The target is a putative gamma-glutamylcyclotransferase from bacteria.

Target sequence: MERLFVYGTLAPGRSNHYVLEDISGNWEAATLTAYMLDEGWGLEQGFPGIVPSDEGKEVRGSVFSSDHLSEYWSMIDEFEGSDYQRVLVQVRIESDEVIEAYVYALAT

Starting minibinder sequence: GAAELARRFQDALRAARTEAGVRRAIADFNAAAKAGPLGAFTREQKLDTIEVAREVMEENGIDNPELFQEVEDLFIPP

All structures here are computed, so every effect on binding is a prediction rather than a measurement.

## Design 1: position 34

Changing K to Q at position 34 of the binder reduces predicted binding. The lysine, in helix 2, rests against target Y18 and forms a salt bridge with target E21. Losing its charge may be the cost, but the variant cannot be placed reliably on the target.

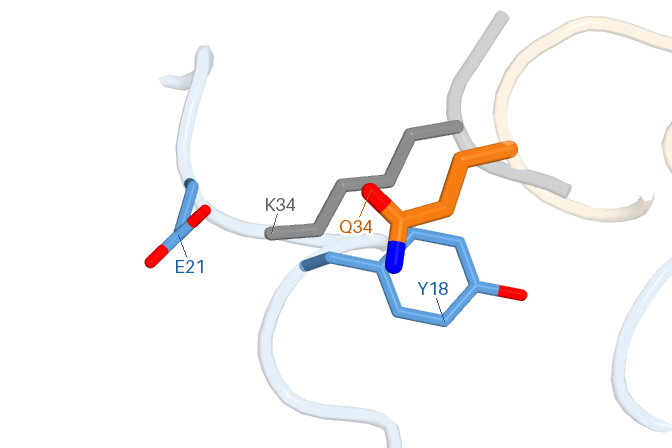
K to Q at position 34, with the old side chain gray, the new one orange, and target Y18 and E21 blue. In every panel, a dashed line is a polar contact in that particular model; the text goes by what most predictions agree on, which may be fewer bonds.

## Design 2: position 46

With K to V at position 46, the design is a much poorer predicted binder than the start. The lysine in helix 3 lies against target F47. Valine is shorter and less suited to a helix; either could matter, though its own contacts are uncertain.

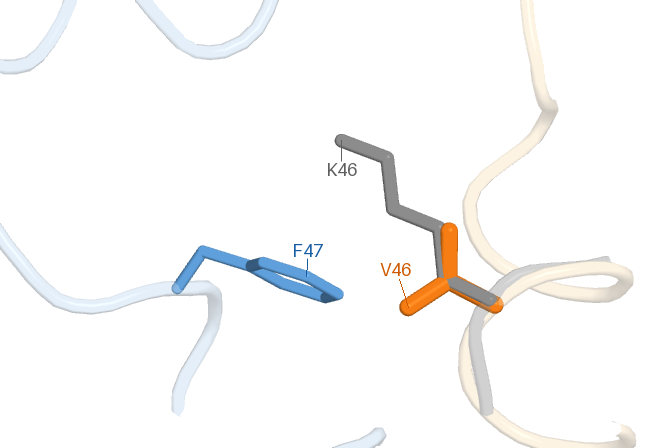
K to V at position 46 beside target F47, with the variant overlaid on the earlier pose.

## Design 3: positions 47 and 50

L to F at position 47 and I to V at position 50 together come out behind in the prediction. Binder L47 nestles against target W41, G42, L43 and F47, while binder I50 also touches W41. Both edits reshape this hydrophobic face of helix 3, but no dependable pose emerges, and this design alone cannot apportion the loss.

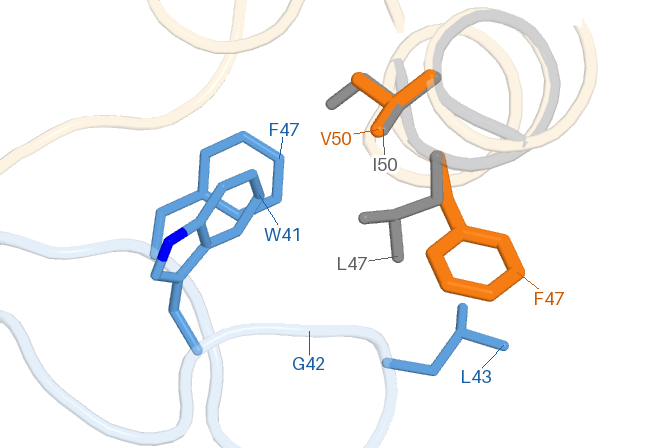
L to F at position 47 and I to V at position 50, overlaid on the earlier pose near target W41, G42, L43 and F47.

## Design 4: position 75

The edit F to L at position 75 sharply reduces predicted binding. Binder F75, in helix 4, only grazes target F47, and the variant's placement is uncertain, so contacts do not explain the loss. The ring may support the binder's own fold.

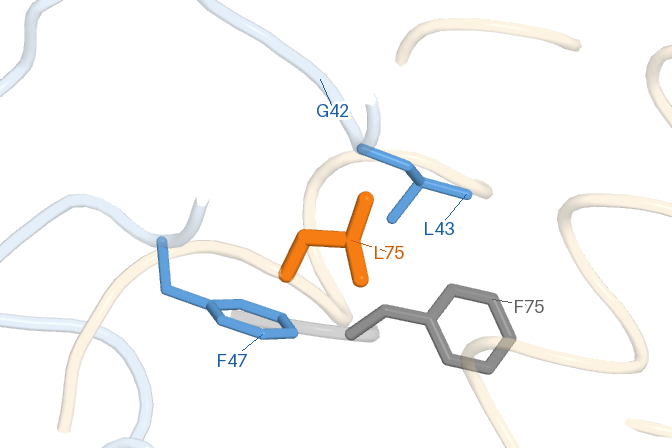
F to L at position 75 near target G42, L43 and F47.

## Design 5: position 50

With I to V at position 50 alone, the design is predicted to bind far worse. Valine is a carbon shorter and may fail to reach target W41 as isoleucine does, though no reliable pose confirms this. Design 3 suffers less with the same edit, so its phenylalanine at position 47 may partly compensate.

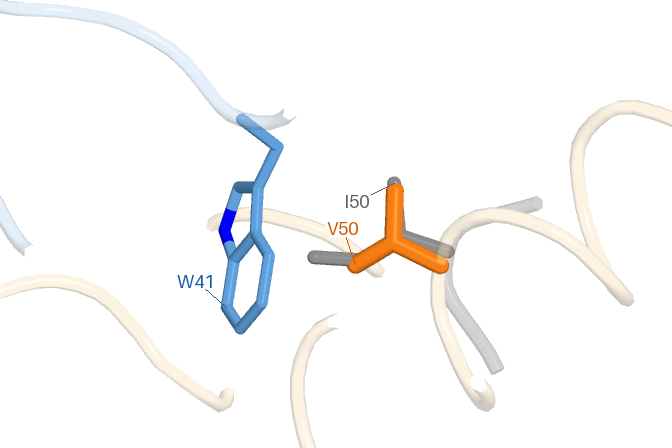
I to V at position 50 beside target W41.

## Design 6: position 72

Predicted binding is essentially unchanged by E to I at position 72. Both side chains lean on target W41, suggesting that this contact needs no charge. Elsewhere, binder I76 trades target W41 for F47 and loses its backbone hydrogen bond to target N16, while binder K34 loses its salt bridge. The start remains the best design so far.

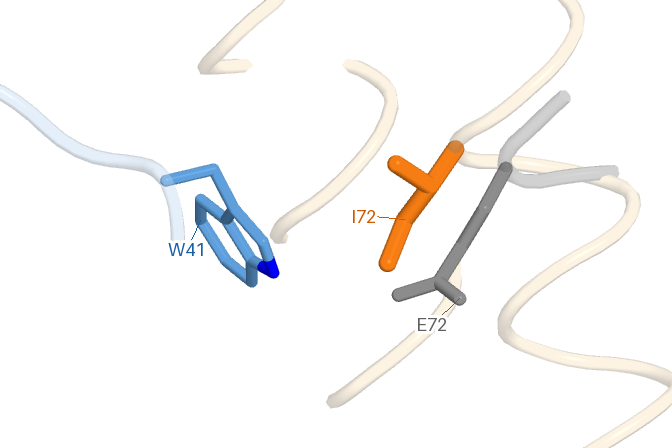
E to I at position 72 beside target W41.

## Design 7: position 78

Changing P to H at position 78 improves predicted binding. The binder's terminal proline sits against target Y7, E80 and Y84, with a backbone-to-backbone hydrogen bond to G8. Histidine keeps that bond and both tyrosine contacts. Its backbone also bonds to target E80 and the Y7 backbone, and its side chain to the backbone of target P48.

Unlike proline, histidine can donate hydrogen bonds from both backbone and side chain, which probably suits this site's accessible backbone. Although binder K34 loses its salt bridge and binder I76 its bond to target N16, the edit is carried forward.

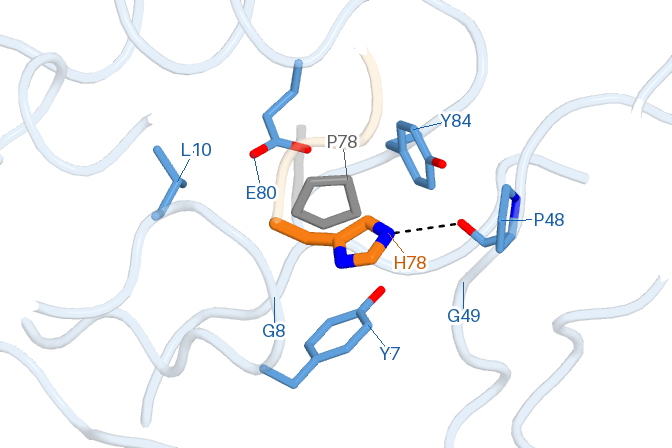
P to H at position 78 among target Y7, G8, P48, E80 and Y84.

## Design 8: positions 33 and 38

With A to R at position 33 and L to I at position 38, the modelled interface improves greatly. Alanine only brushes target Y18, whereas arginine lies against it and hydrogen-bonds to target N16. Binder L38 touches the target in the starting design but has no stable contact in design 7; isoleucine settles against the hydrophobic target residues V19, M75 and F79. Either edit could drive the gain, and both are kept.

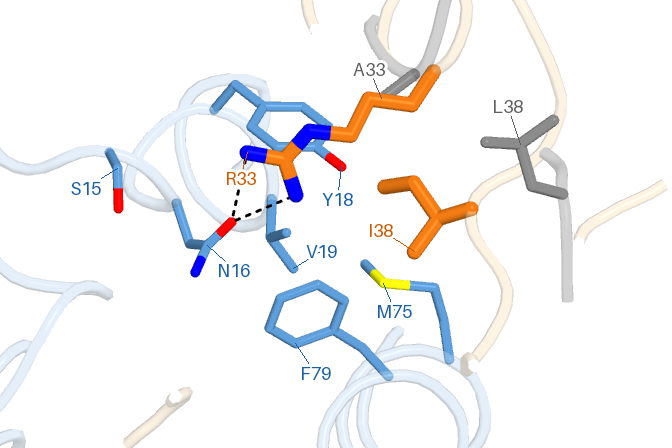
A to R at position 33 and L to I at position 38 near target N16, Y18, V19, M75 and F79, with the old binder overlaid on the new pose.

## Design 9: position 47

The edit L to V at position 47 comes out about level in the prediction and is not kept. Valine still touches target G42 and F47 but no longer reaches W41 or L43. Those leucine contacts therefore seem dispensable here.

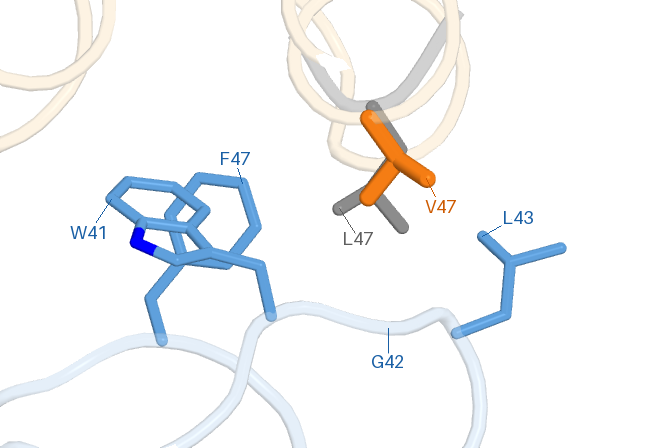
L to V at position 47 against target W41, G42, L43 and F47.

## Design 10: position 33

Changing R to N at position 33 gives a far poorer predicted binder than design 8. Asparagine hydrogen-bonds to target Y18 but gives up arginine's packing on that ring and its bond to target N16, probably for lack of reach. A new backbone bond between binder P77 and target T9 does not make up the loss.

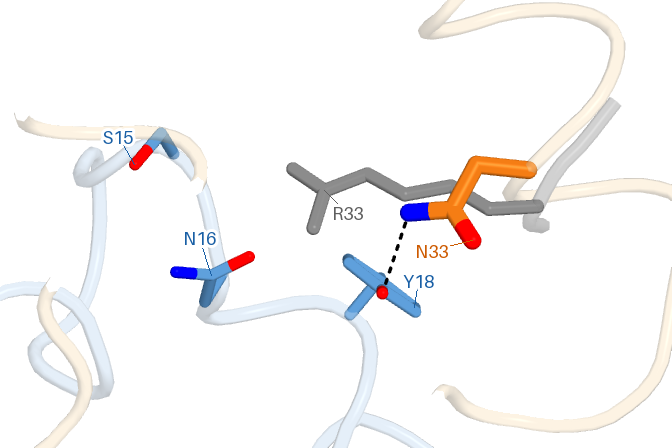
R to N at position 33 near target S15, N16 and Y18.

## Design 11: position 39

With G to L at position 39, the design is predicted to bind far better and becomes the best design so far. Glycine scarcely meets target E78 and F79, and leucine merely skims F79, so direct contacts do not account for the gain. Replacing flexible glycine may steady the binder loop that carries I38.

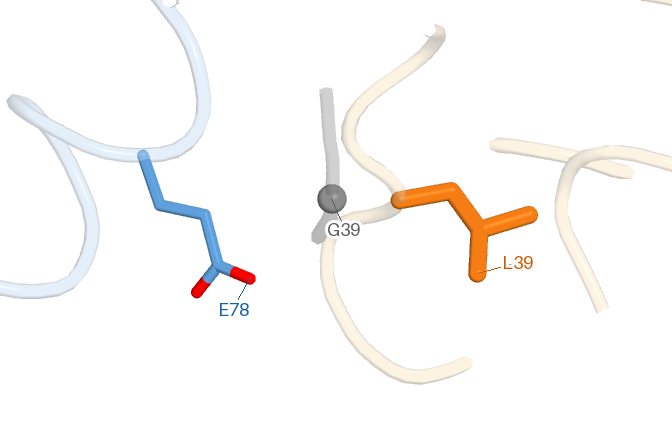
G to L at position 39 near target E78.

## Design 12: positions 33 and 72

R to K at position 33, combined with E to I at position 72, reduces predicted binding. In design 11, arginine hydrogen-bonds to target N16 and the S15 backbone; lysine retains only the contact with Y18. Position 72 still touches target W41, while binder I38 loses target F79. The isoleucine edit is neutral in design 6, so lysine is the likelier cause, though it is not tested alone.

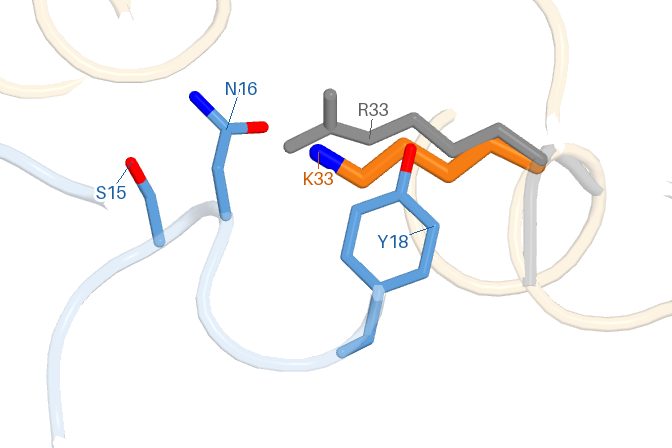
R to K at position 33 near target S15, N16 and Y18.

## Design 13: positions 74 and 76

With L to Y at position 74 and I to H at position 76, the modelled interface deteriorates. Tyrosine keeps the backbone bond to target N16 and adds contact with S15. Histidine holds on to target T9 and P48 but loses W41.

Elsewhere, hydrogen bonds form to target T9 and E80, while binder K46 leaves target F47 and binder L47 leaves target G42 and L43. Lost hydrophobic packing may outweigh the polar gains, but neither edit can be singled out.

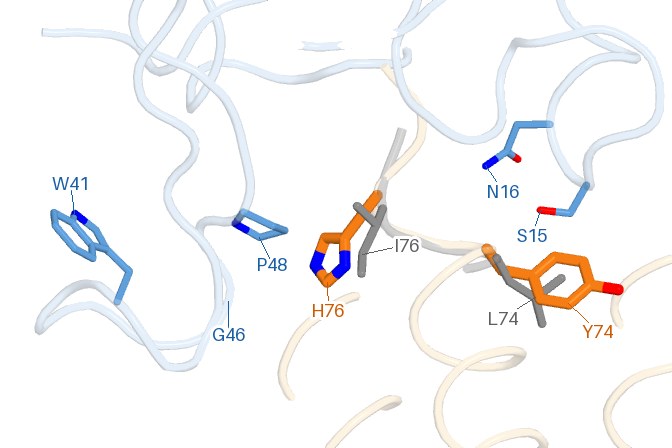
L to Y at position 74 and I to H at position 76 near target S15, N16, W41 and P48.

## Design 14: positions 34 and 72

K to R at position 34 and E to K at position 72 leave predicted binding about the same. Arginine stays against target Y18 and adds a bond to the S15 backbone, and position 72 touches target W41 despite its reversed charge. Binder I38 loses target F79 and binder H78 loses target G49, perhaps offsetting the new bond. Neither edit is kept.

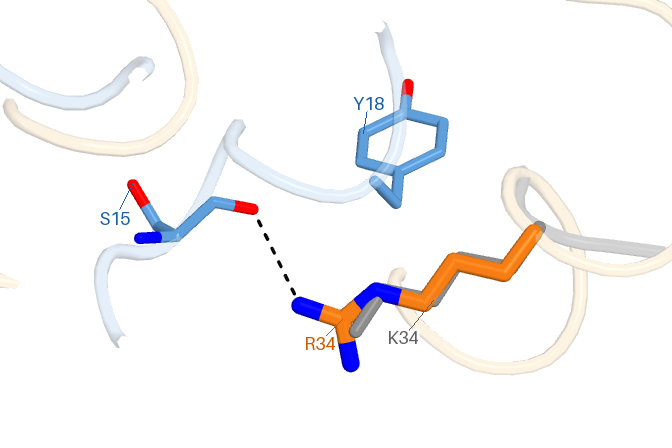
K to R at position 34 beside target S15 and Y18.

## Design 15: positions 46 and 75

K to R at position 46 with F to Y at position 75 is predicted to bind about as well as design 11, which stays the best design so far. Arginine preserves the contact with target F47 and bonds to the backbone of target F79 and E80, while binder I38 loses F79. Tyrosine, like phenylalanine, hardly meets the target. Unlike designs 2 and 4, this one retains a long side chain and an aromatic ring, which may explain the tolerance.

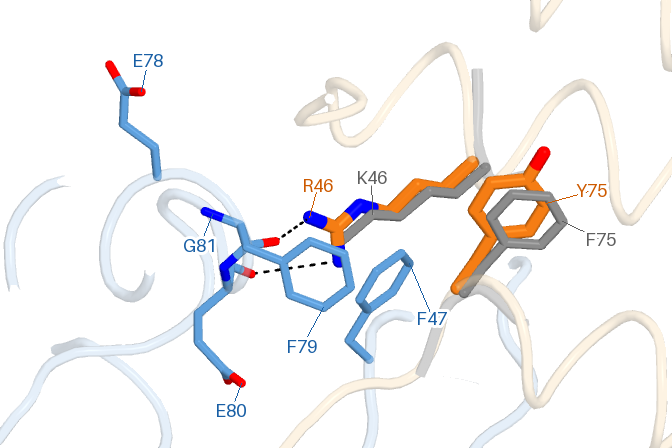
K to R at position 46 and F to Y at position 75 near target F47, F79 and E80.

## Design 16: position 33

The edit R to H at position 33 comes out behind in the prediction. Histidine rests on target Y18 but lacks arginine's bonds to S15 and N16. Binder K34 picks up the target S15 backbone, and binder K46 loses target F47. Of the residues tried at position 33, only arginine bonds to N16, suggesting that both its length and its hydrogen-bonding tip matter.

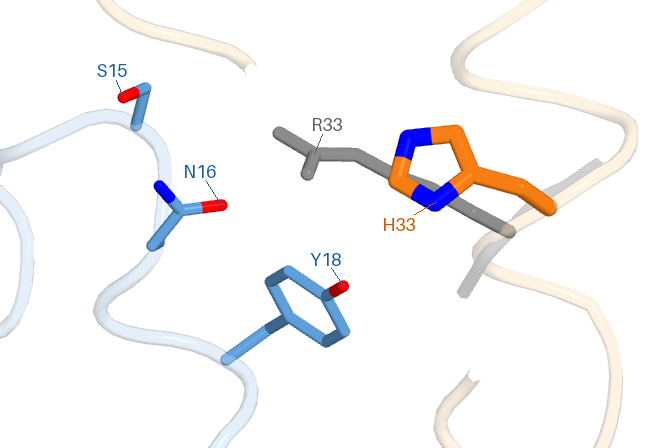
R to H at position 33 near target S15, N16 and Y18.

## What the predictions favor

Design 11 is the best overall and is predicted to bind far better than the start, with a confidently modelled interface. It carries A to R at position 33, L to I at position 38, G to L at position 39 and P to H at position 78.

Final sequence: GAAELARRFQDALRAARTEAGVRRAIADFNAARKAGPILAFTREQKLDTIEVAREVMEENGIDNPELFQEVEDLFIPH

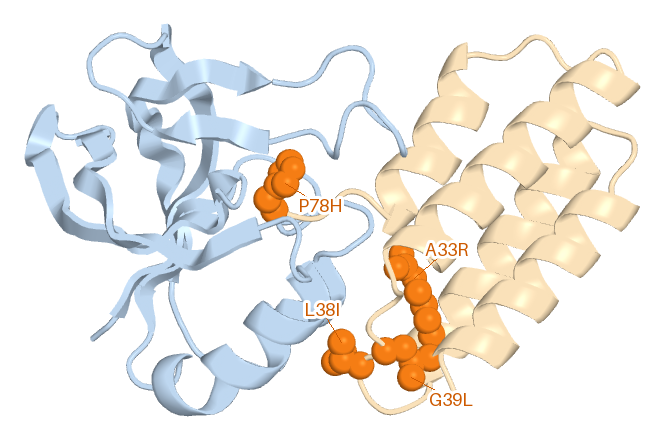
The final complex, with the target pale blue, the binder pale orange and side chains that differ from the start as orange spheres.

The predictions favor hydrogen-bond donors that reach the target's loops: histidine at binder position 78, beside target Y7, G8 and P48, and arginine at 33, beside target S15 and N16. They also favor leucine at 39, despite its scant contact. Isoleucine at 38 fits the hydrophobic patch of target V19, M75 and F79, though its separate contribution is unknown.

Against target W41 and F47, the models prefer isoleucine at binder position 50 and a long lysine or arginine at 46, with an aromatic ring nearby at 75. Binder position 72 tolerates varied chemistry, and 47 accepts valine. The predictions argue against valine at 46 or 50, leucine at 75, glutamine at 34, shorter replacements for arginine at 33, and tyrosine at 74 paired with histidine at 76.